Researcher: The target is the bacterial addiction module toxin RelE: MRVIALSTLKACWENNQALMDAREPALAWYRHVQKANWSTPADVKRDFRNASILRDGRVVFNIAGNKYRLVVWINYAYRVVYIRFIGTHAQYDAIDAQTI

The starting antibody Fv, numbered sequentially along each chain, is: VH: QVQLQETGGGLVQPGGSMKISCVTSGFTFSDYYMSWVRQSPGKGLEWVAEIASKAYGGTTYYAPSVKGRFTVSRDDSQNMVYLQMNNLRAEDTGIYYCAQSRGPFEGMNYWGQGTTVTVSS VL: DIVLTQTPLTLPVSPGQRATISCRASQSDLGPIMIIINWYQQKPGQPPKLLVHANKNLHSGVPARFSGSGSGTDFTLTIHPVEPEDFATYYCQQHFKNRYTFGGGTKLEIK

This is the structural model for those sequences.
């Protein structure tokens, strides 16, 4: 999958040193997704069993166990993943994953 | 060669209704989101409505200024997108473009030439 | 809605010079959200034409003298060198909460 963009992931810990433990798990997710070939939401669940499949191409991943949430939009036809949000549980509770 | 052509514009009185159409060719229509964007001399570009690709259930989205009055639809067998406009107002006057995109963040790759809608007494 | 403010409204330049067009997005209080900007060129009597997508990626067939940059809420389109065919109006665009918004436009004019 083409992932847009790595800079969005990096902003999570580059803008807040207290979140530095997100760095390696988020980069591992990024490297995995770059090599993945997802055609359907079922493919995503096969690779990430704890991912939440939402409507209209939205997916929520858990990063560093349950510490961080990563919200994306996936275009399965063109093999593209847009990173919409990454943050702590508290930050995630303040957003709507379906529309962000 | 990607082609989009809008038709059905013209003069209509306030409170009236009009349906405009966009015929497309040169791409796999069912894979694409389709948008309507309008332009007036005083307002620049204003997004009006979007219909998702078939893979995303053909979900429809509307600008607040037209929600409840306009309906976007698609016919994948004819490679066409439609905009039904009801209860038209003077502020709906403009050139209406259809545009194709791969999704909400992908940019509008190709645009038609536009059709003019004039709402005037 | 995210409001896009373009500056300047009118940009006079001579061919061969650098043109820089700014697009500023209204800030969201929702934490680290990626704003994605697309850029369009429009000439009189023509539809808009995609130049740059996803902040910095040139659309197919767009000359390398165009470049997009920026992050957060501040984005720029740069044209260097400006060619005679580049005199047009430029729009930025974003998508958030199932809606698109466009900037008000920047008219690039011959100086």
């Amino acid at each position: 999958m083409r992932v847009i963009a790595l800079s969005t992931l990096k902003a999570c810990w580059e803008n807040n040193q207290a979140l530095m433990d997100a760095r390696e798990p988020a980069l591992a997710w990024y490297r995995h997704v770059q090599k993945a070939n997802w055609s359907t939401p079922a493919d995503v669940k096969r690779d990430f069993r704890n991912a939440s499949i939402l409507r209209d191409g939205r997916v929520v991943f858990n990063i560093a166990g349950n510490k961080y949430r990563l919200v994306v939009w996936i275009n399965y036809a063109y093999r593209v993943v847009y990173i919409r949000f990454i943050g702590t549980h508290a930050q995630y509770d303040a957003i709507d994953a379906q529309t962000i | 060669q990607v082609q989009l052509q809008e038709t059905g514009g013209g003069l209509v009185q306030p409170g009236g209704s009009m349906k405009i159409s966009c015929v497309t060719s040169g791409f796999t229509f069912s894979d694409y989101y389709m948008s309507w964007v309008r332009q007036s001399p005083g307002k620049g570009l204003e997004w009006v409505a979007e219909i998702a690709s078939k893979a995303y259930g053909g979900t429809t989205y509307y600008a607040p200024s037209v929600k409840g009055r306009f309906t976007v639809s698609r016919d994948d067998s004819q490679n066409m997108v439609y905009l039904q406009m009801n209860n038209l107002r003077a502020e709906d006057t403009g050139i209406y473009y259809c545009a194709q995109s791969r999704g909400p963040f992908e940019g509008m790759n190709y645009w038609g030439q536009g059709t003019t809608v004039t709402v005037s007494s | 809605d995210i409001v896009l403010t373009q500056t300047p409204l009118t940009l006079p330049v001579s061919p061969g010079q650098r043109a820089t067009i700014s697009c500023r997005a209204s800030q969201s209080d929702l934490g680290p959200i990626m704003i994605i900007i697309n850029w369009y060129q429009q000439k009189p009597g023509q539809p808009p034409k995609l130049l740059v997508h996803a902040n910095k990626n040139l659309h197919s067939g767009v000359p390398a003298r165009f470049s997009g940059s920026g992050s957060g809420t501040d984005f720029t389109l740069t044209i260097h060198p400006v060619e005679p065919e580049d005199f047009a109006t430029y729009y930025c665009q974003q998508h958030f909460k199932n809606r698109y918004t466009f900037g008000g436009g920047t008219k690039l004019e011959i100086k």

Modeller: All structures and binding effects here come from computation rather than measurement.

Researcher: What about light-chain I33T with F96M? Both original residues pack against target I100.

Modeller: Predicted affinity is about unchanged, so the starting design stays. T33 still meets I100, while M96 only grazes target R84 and T99. The aromatic contact with I100 seems dispensable.

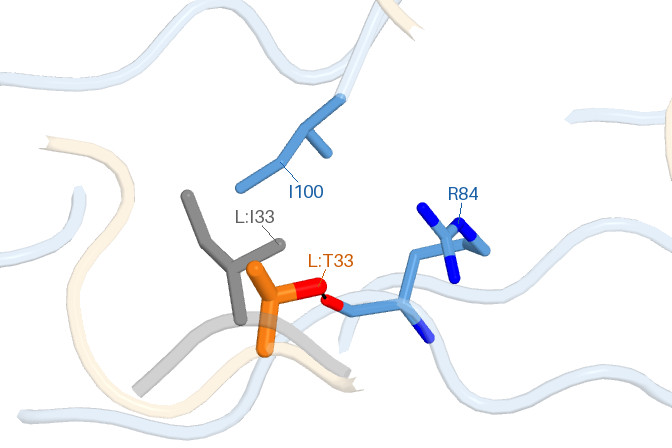
Light-chain I33T near target R84 and I100, with the old side chain gray, the new one orange and target residues blue. In every panel, a dashed line is a polar contact in that particular model; the text goes by what most predictions agree on, which may be fewer bonds.

Researcher: And heavy-chain Y32F with Y33V? Y32 packs against and hydrogen-bonds to target Y78; Y33 brushes target W73.

Modeller: Predicted affinity falls. F32, lacking the hydroxyl, hardly reaches Y78, and V33 makes no stable contact. Heavy-chain Y56 also loses several contacts, so the cost may be partly indirect.

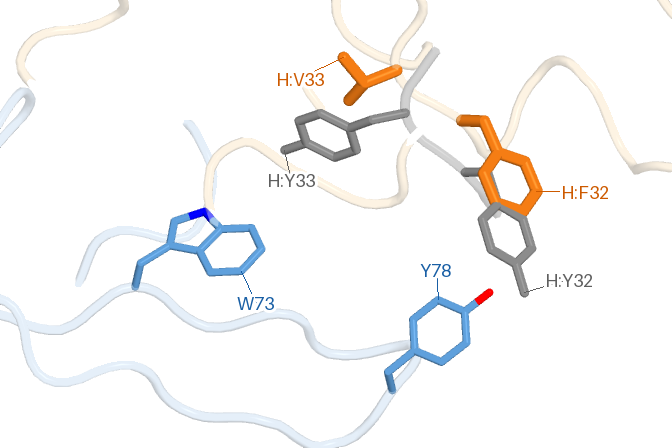
Heavy-chain Y32F and Y33V with target W73 and Y78.

Researcher: Heavy-chain G103K with F105D? In CDR-H3, G103 skims target W73, and F105 lies against target W73, Y82 and R84.

Modeller: Predicted affinity drops sharply, and no reliable pose emerges. Burying charges against an aromatic surface is probably costly, as is crowding the glycine's position.

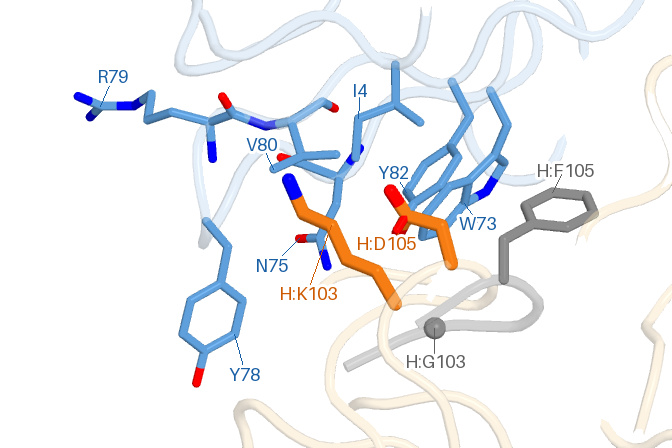
Heavy-chain G103K and F105D laid onto the earlier pose, near target W73, N75 and Y82.

Researcher: Heavy-chain R102K with light-chain M34L? R102 packs on target Y78, and its backbone hydrogen-bonds to target N75. M34 touches target I4 and T8, with a backbone bond to target R84.

Modeller: This mutant comes out behind in the prediction. K102 keeps arginine's contacts, L34 trades I4 for target I83, and heavy-chain Y56 loses its bond to target Y76's backbone. These small shifts identify no clear cause.

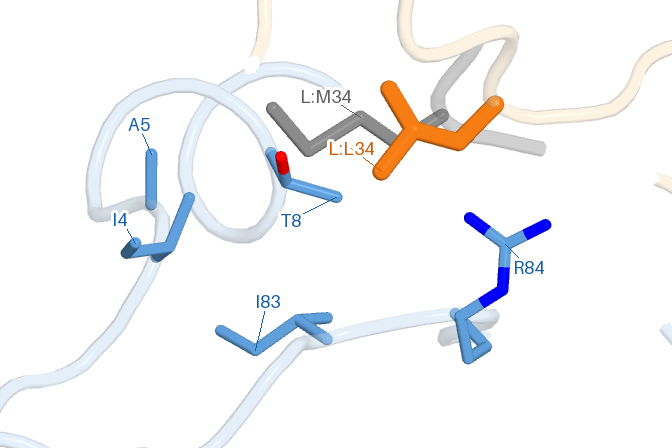
Light-chain M34L among target I4, T8, I83 and R84.

Researcher: What if that same light-chain methionine alone changes, as M34I?

Modeller: Predicted affinity rises, making this the best design so far. I34 keeps the backbone bond and packs against target T8, I83 and R84. A compact side chain branched near the backbone may fit this spot more snugly. The gain comes despite heavy-chain T59 and Y61 losing their hydrogen bonds to target D56.

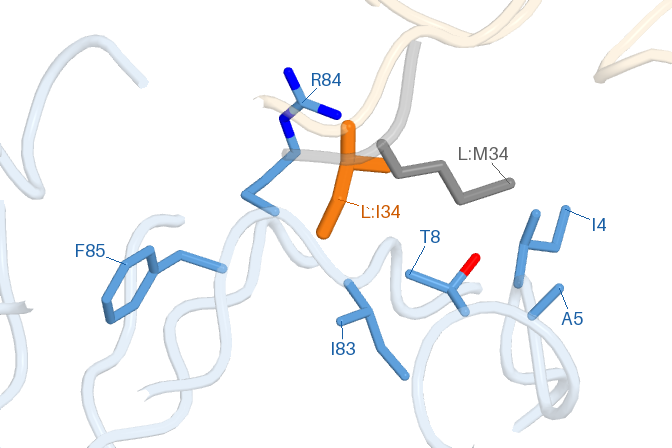
Light-chain M34I among target I4, T8, I83 and R84.

Researcher: Building on that, heavy-chain Y56F with E106N? Y56 rests on target D56, G57 and W73 and hydrogen-bonds to target I74's backbone. E106 packs against and hydrogen-bonds to target Y82.

Modeller: The pair is predicted to weaken binding. N106 preserves both Y82 interactions, and F56 still packs but cannot bond to I74. The missing hydroxyl is a plausible cause, though losing glutamate's charge could also matter.

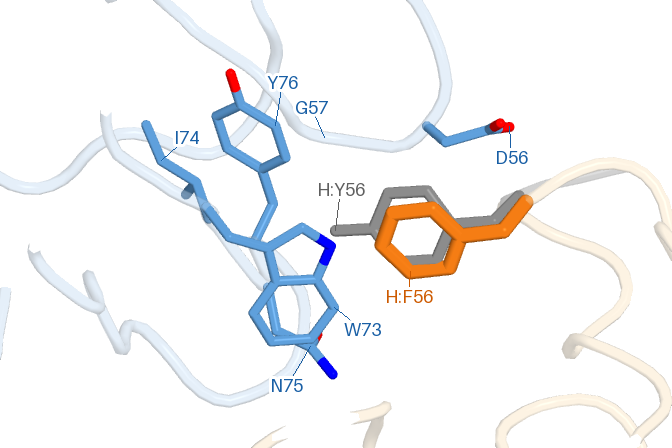
Heavy-chain Y56F beside target D56, G57, W73 and I74.

Researcher: Light-chain K97N? The lysine forms a backbone-to-backbone hydrogen bond with target T99.

Modeller: Predicted affinity holds steady, so the mutation is not kept. The bond survives, as expected for one needing no side chain. Heavy-chain T59 and Y61 regain their bonds to target D56 without evident benefit.

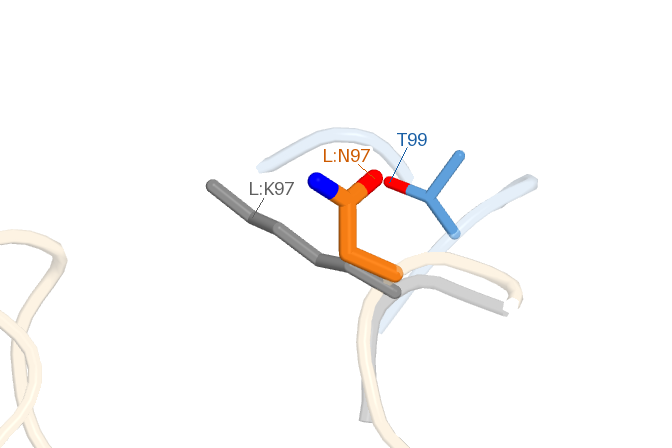
Light-chain K97N beside target T99.

Researcher: And light-chain K97N together with G31F? That CDR-L1 glycine has no lasting contact with the target.

Modeller: Predicted affinity increases, and both mutations join the best design so far. F31 reaches target Q91 and I95, while the T99 bond stays and the D56 bonds return. Since K97N alone is neutral, the gain probably comes from the ring covering unused, partly hydrophobic surface.

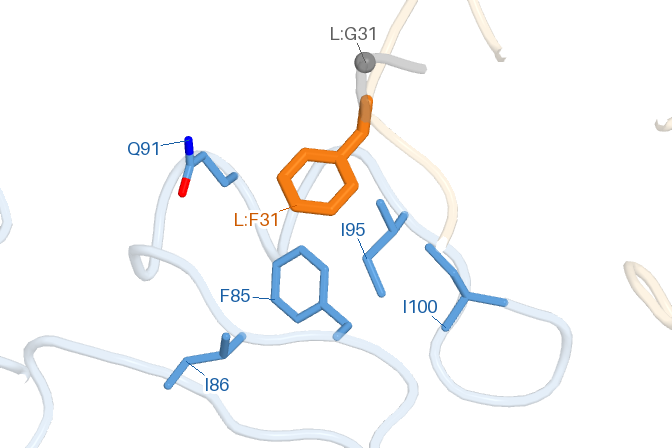
Light-chain G31F near target Q91, I95 and I100.

Researcher: Heavy-chain Y56R with P104I? Y56 sits against target D56 and G57 and bonds to target I74's backbone; P104 packs on target W73.

Modeller: This mutant comes out far behind in the prediction, without a dependable pose. Arginine might seem suited to D56, but it replaces a well-seated ring, and losing proline may loosen CDR-H3. Either could be responsible.

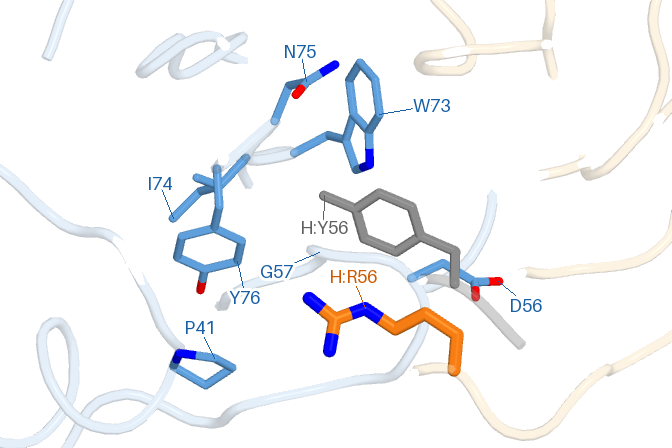
Heavy-chain Y56R laid among target D56, G57, W73 and I74.

Researcher: Heavy-chain F105P with light-chain F96I? F105 covers target W73, Y82 and R84, and F96 touches target I100.

Modeller: Predicted affinity falls steeply. P105 meets the same three residues, but I96 leaves I100. CDR-L1 also shifts, losing contacts with target Y82, R84 and I95 and gaining others. Because the earlier F96M mutant is tolerated, I suspect proline, which is smaller than phenylalanine and constrains the backbone.

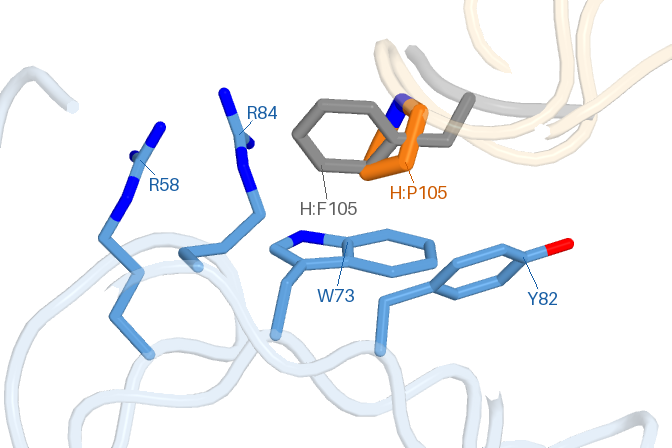
Heavy-chain F105P against target W73, Y82 and R84.

Researcher: Heavy-chain T59P with R102L? T59 hydrogen-bonds to target D56, while R102 contacts target N75 and Y78.

Modeller: Predicted affinity decreases. L102 retains both contacts, P59 hardly meets D56, and light-chain N57 loses a hydrogen bond to target R2. The D56 bonds come and go in other mutants, so proline distorting CDR-H2 may matter more, though leucine could contribute.

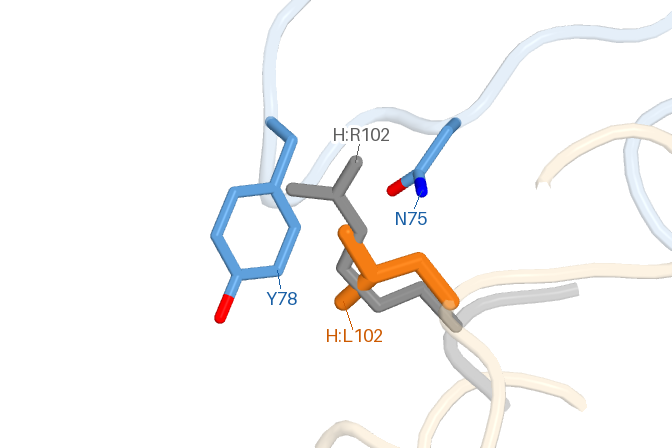
Heavy-chain R102L beside target N75 and Y78.

Researcher: Light-chain I34Y? The isoleucine nestles against target T8, I83 and R84.

Modeller: It is predicted to weaken binding. Y34 keeps T8, R84 and the backbone bond but exchanges I83 for target F85. The ring is probably too bulky to sit where isoleucine does.

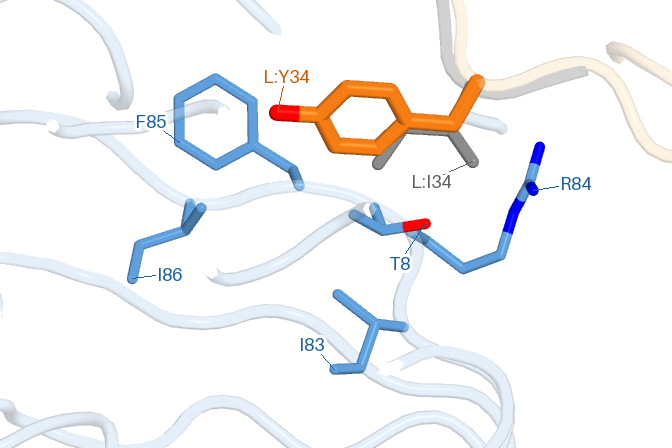
Light-chain I34Y among target T8, I83, R84 and F85.

Researcher: Heavy-chain Y32T? At this point the tyrosine hydrogen-bonds to target Y78.

Modeller: The prediction is essentially level, and Y32 stays. T32 only brushes Y78, so that bond appears to contribute little. This hints that Y33V causes the earlier loss seen alongside Y32F.

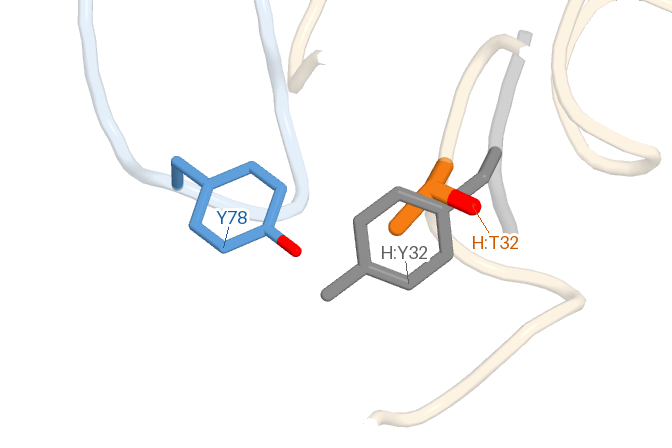
Heavy-chain Y32T beside target Y78.

Researcher: Heavy-chain R102G with light-chain N57F? R102 packs on target Y78 and bonds through its backbone to target N75; N57, in CDR-L2, hydrogen-bonds to target R2.

Modeller: The pair is predicted to strengthen binding, and both enter the best design so far. G102 keeps the backbone bond, while F57 just grazes target R2 and I4. Heavy-chain Y32 loses its Y78 bond, but heavy-chain E106 now bonds to N75 and packs on Y78. Removing the side chain may make room for E106, which lysine and leucine would not, though neither mutation appears alone.

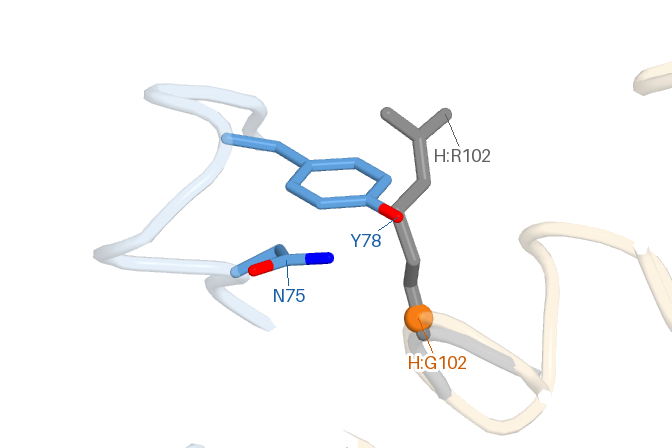
Heavy-chain R102G beside target N75 and Y78.

Researcher: Heavy-chain G103N? This glycine only lightly touches target W73.

Modeller: Predicted affinity plunges, and no trustworthy pose remains. As with the G103K mutant, there may be no room for a side chain, or the loop may need a bend that only glycine adopts easily.

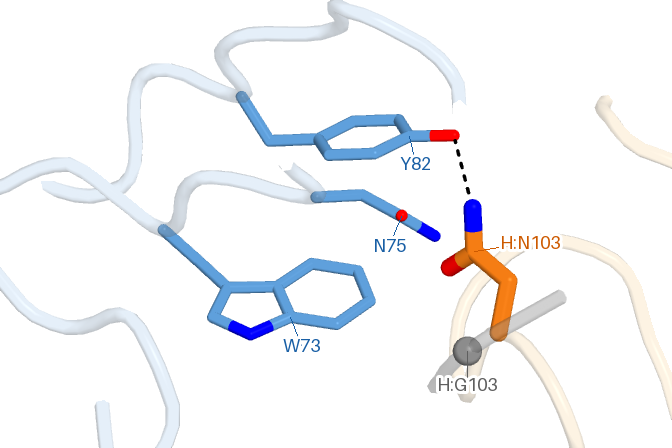
Heavy-chain G103N near target W73, N75 and Y82.

Researcher: Which design is best overall?

Modeller: The one with heavy-chain R102G and light-chain G31F, M34I, N57F and K97N. Its predicted affinity is far above the start's, and its interface is modelled confidently: VH: QVQLQETGGGLVQPGGSMKISCVTSGFTFSDYYMSWVRQSPGKGLEWVAEIASKAYGGTTYYAPSVKGRFTVSRDDSQNMVYLQMNNLRAEDTGIYYCAQSGGPFEGMNYWGQGTTVTVSS VL: DIVLTQTPLTLPVSPGQRATISCRASQSDLFPIIIIINWYQQKPGQPPKLLVHANKFLHSGVPARFSGSGSGTDFTLTIHPVEPEDFATYYCQQHFNNRYTFGGGTKLEIK

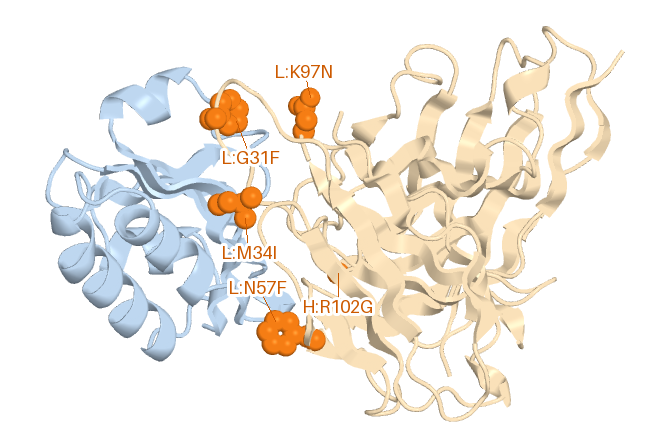
The final complex, with the target pale blue, the binder pale orange and the mutated side chains as orange spheres.

Researcher: What does this target want from a binder?

Modeller: The predictions favor covering target W73, Y82 and R84 with heavy-chain P104 and F105, beside a glycine at 103. Glycine also appears to suit heavy-chain 102, leaving E106 to hydrogen-bond with target N75 and Y82. Heavy-chain 56 seems to need tyrosine, with its ring for packing and its hydroxyl for the target backbone.

On the light chain, they favor isoleucine at 34 against target T8, I83 and R84, and phenylalanine at 31 against target I95 and I100. Light-chain 33, 96 and 97 and heavy-chain 32 look more tolerant.

Avoid a side chain at heavy-chain 103 and a bulky ring at light-chain 34. Evidence from paired mutations also argues against charge or proline at heavy-chain 105, proline at 59, and replacing Y33, Y56 or P104 on that chain.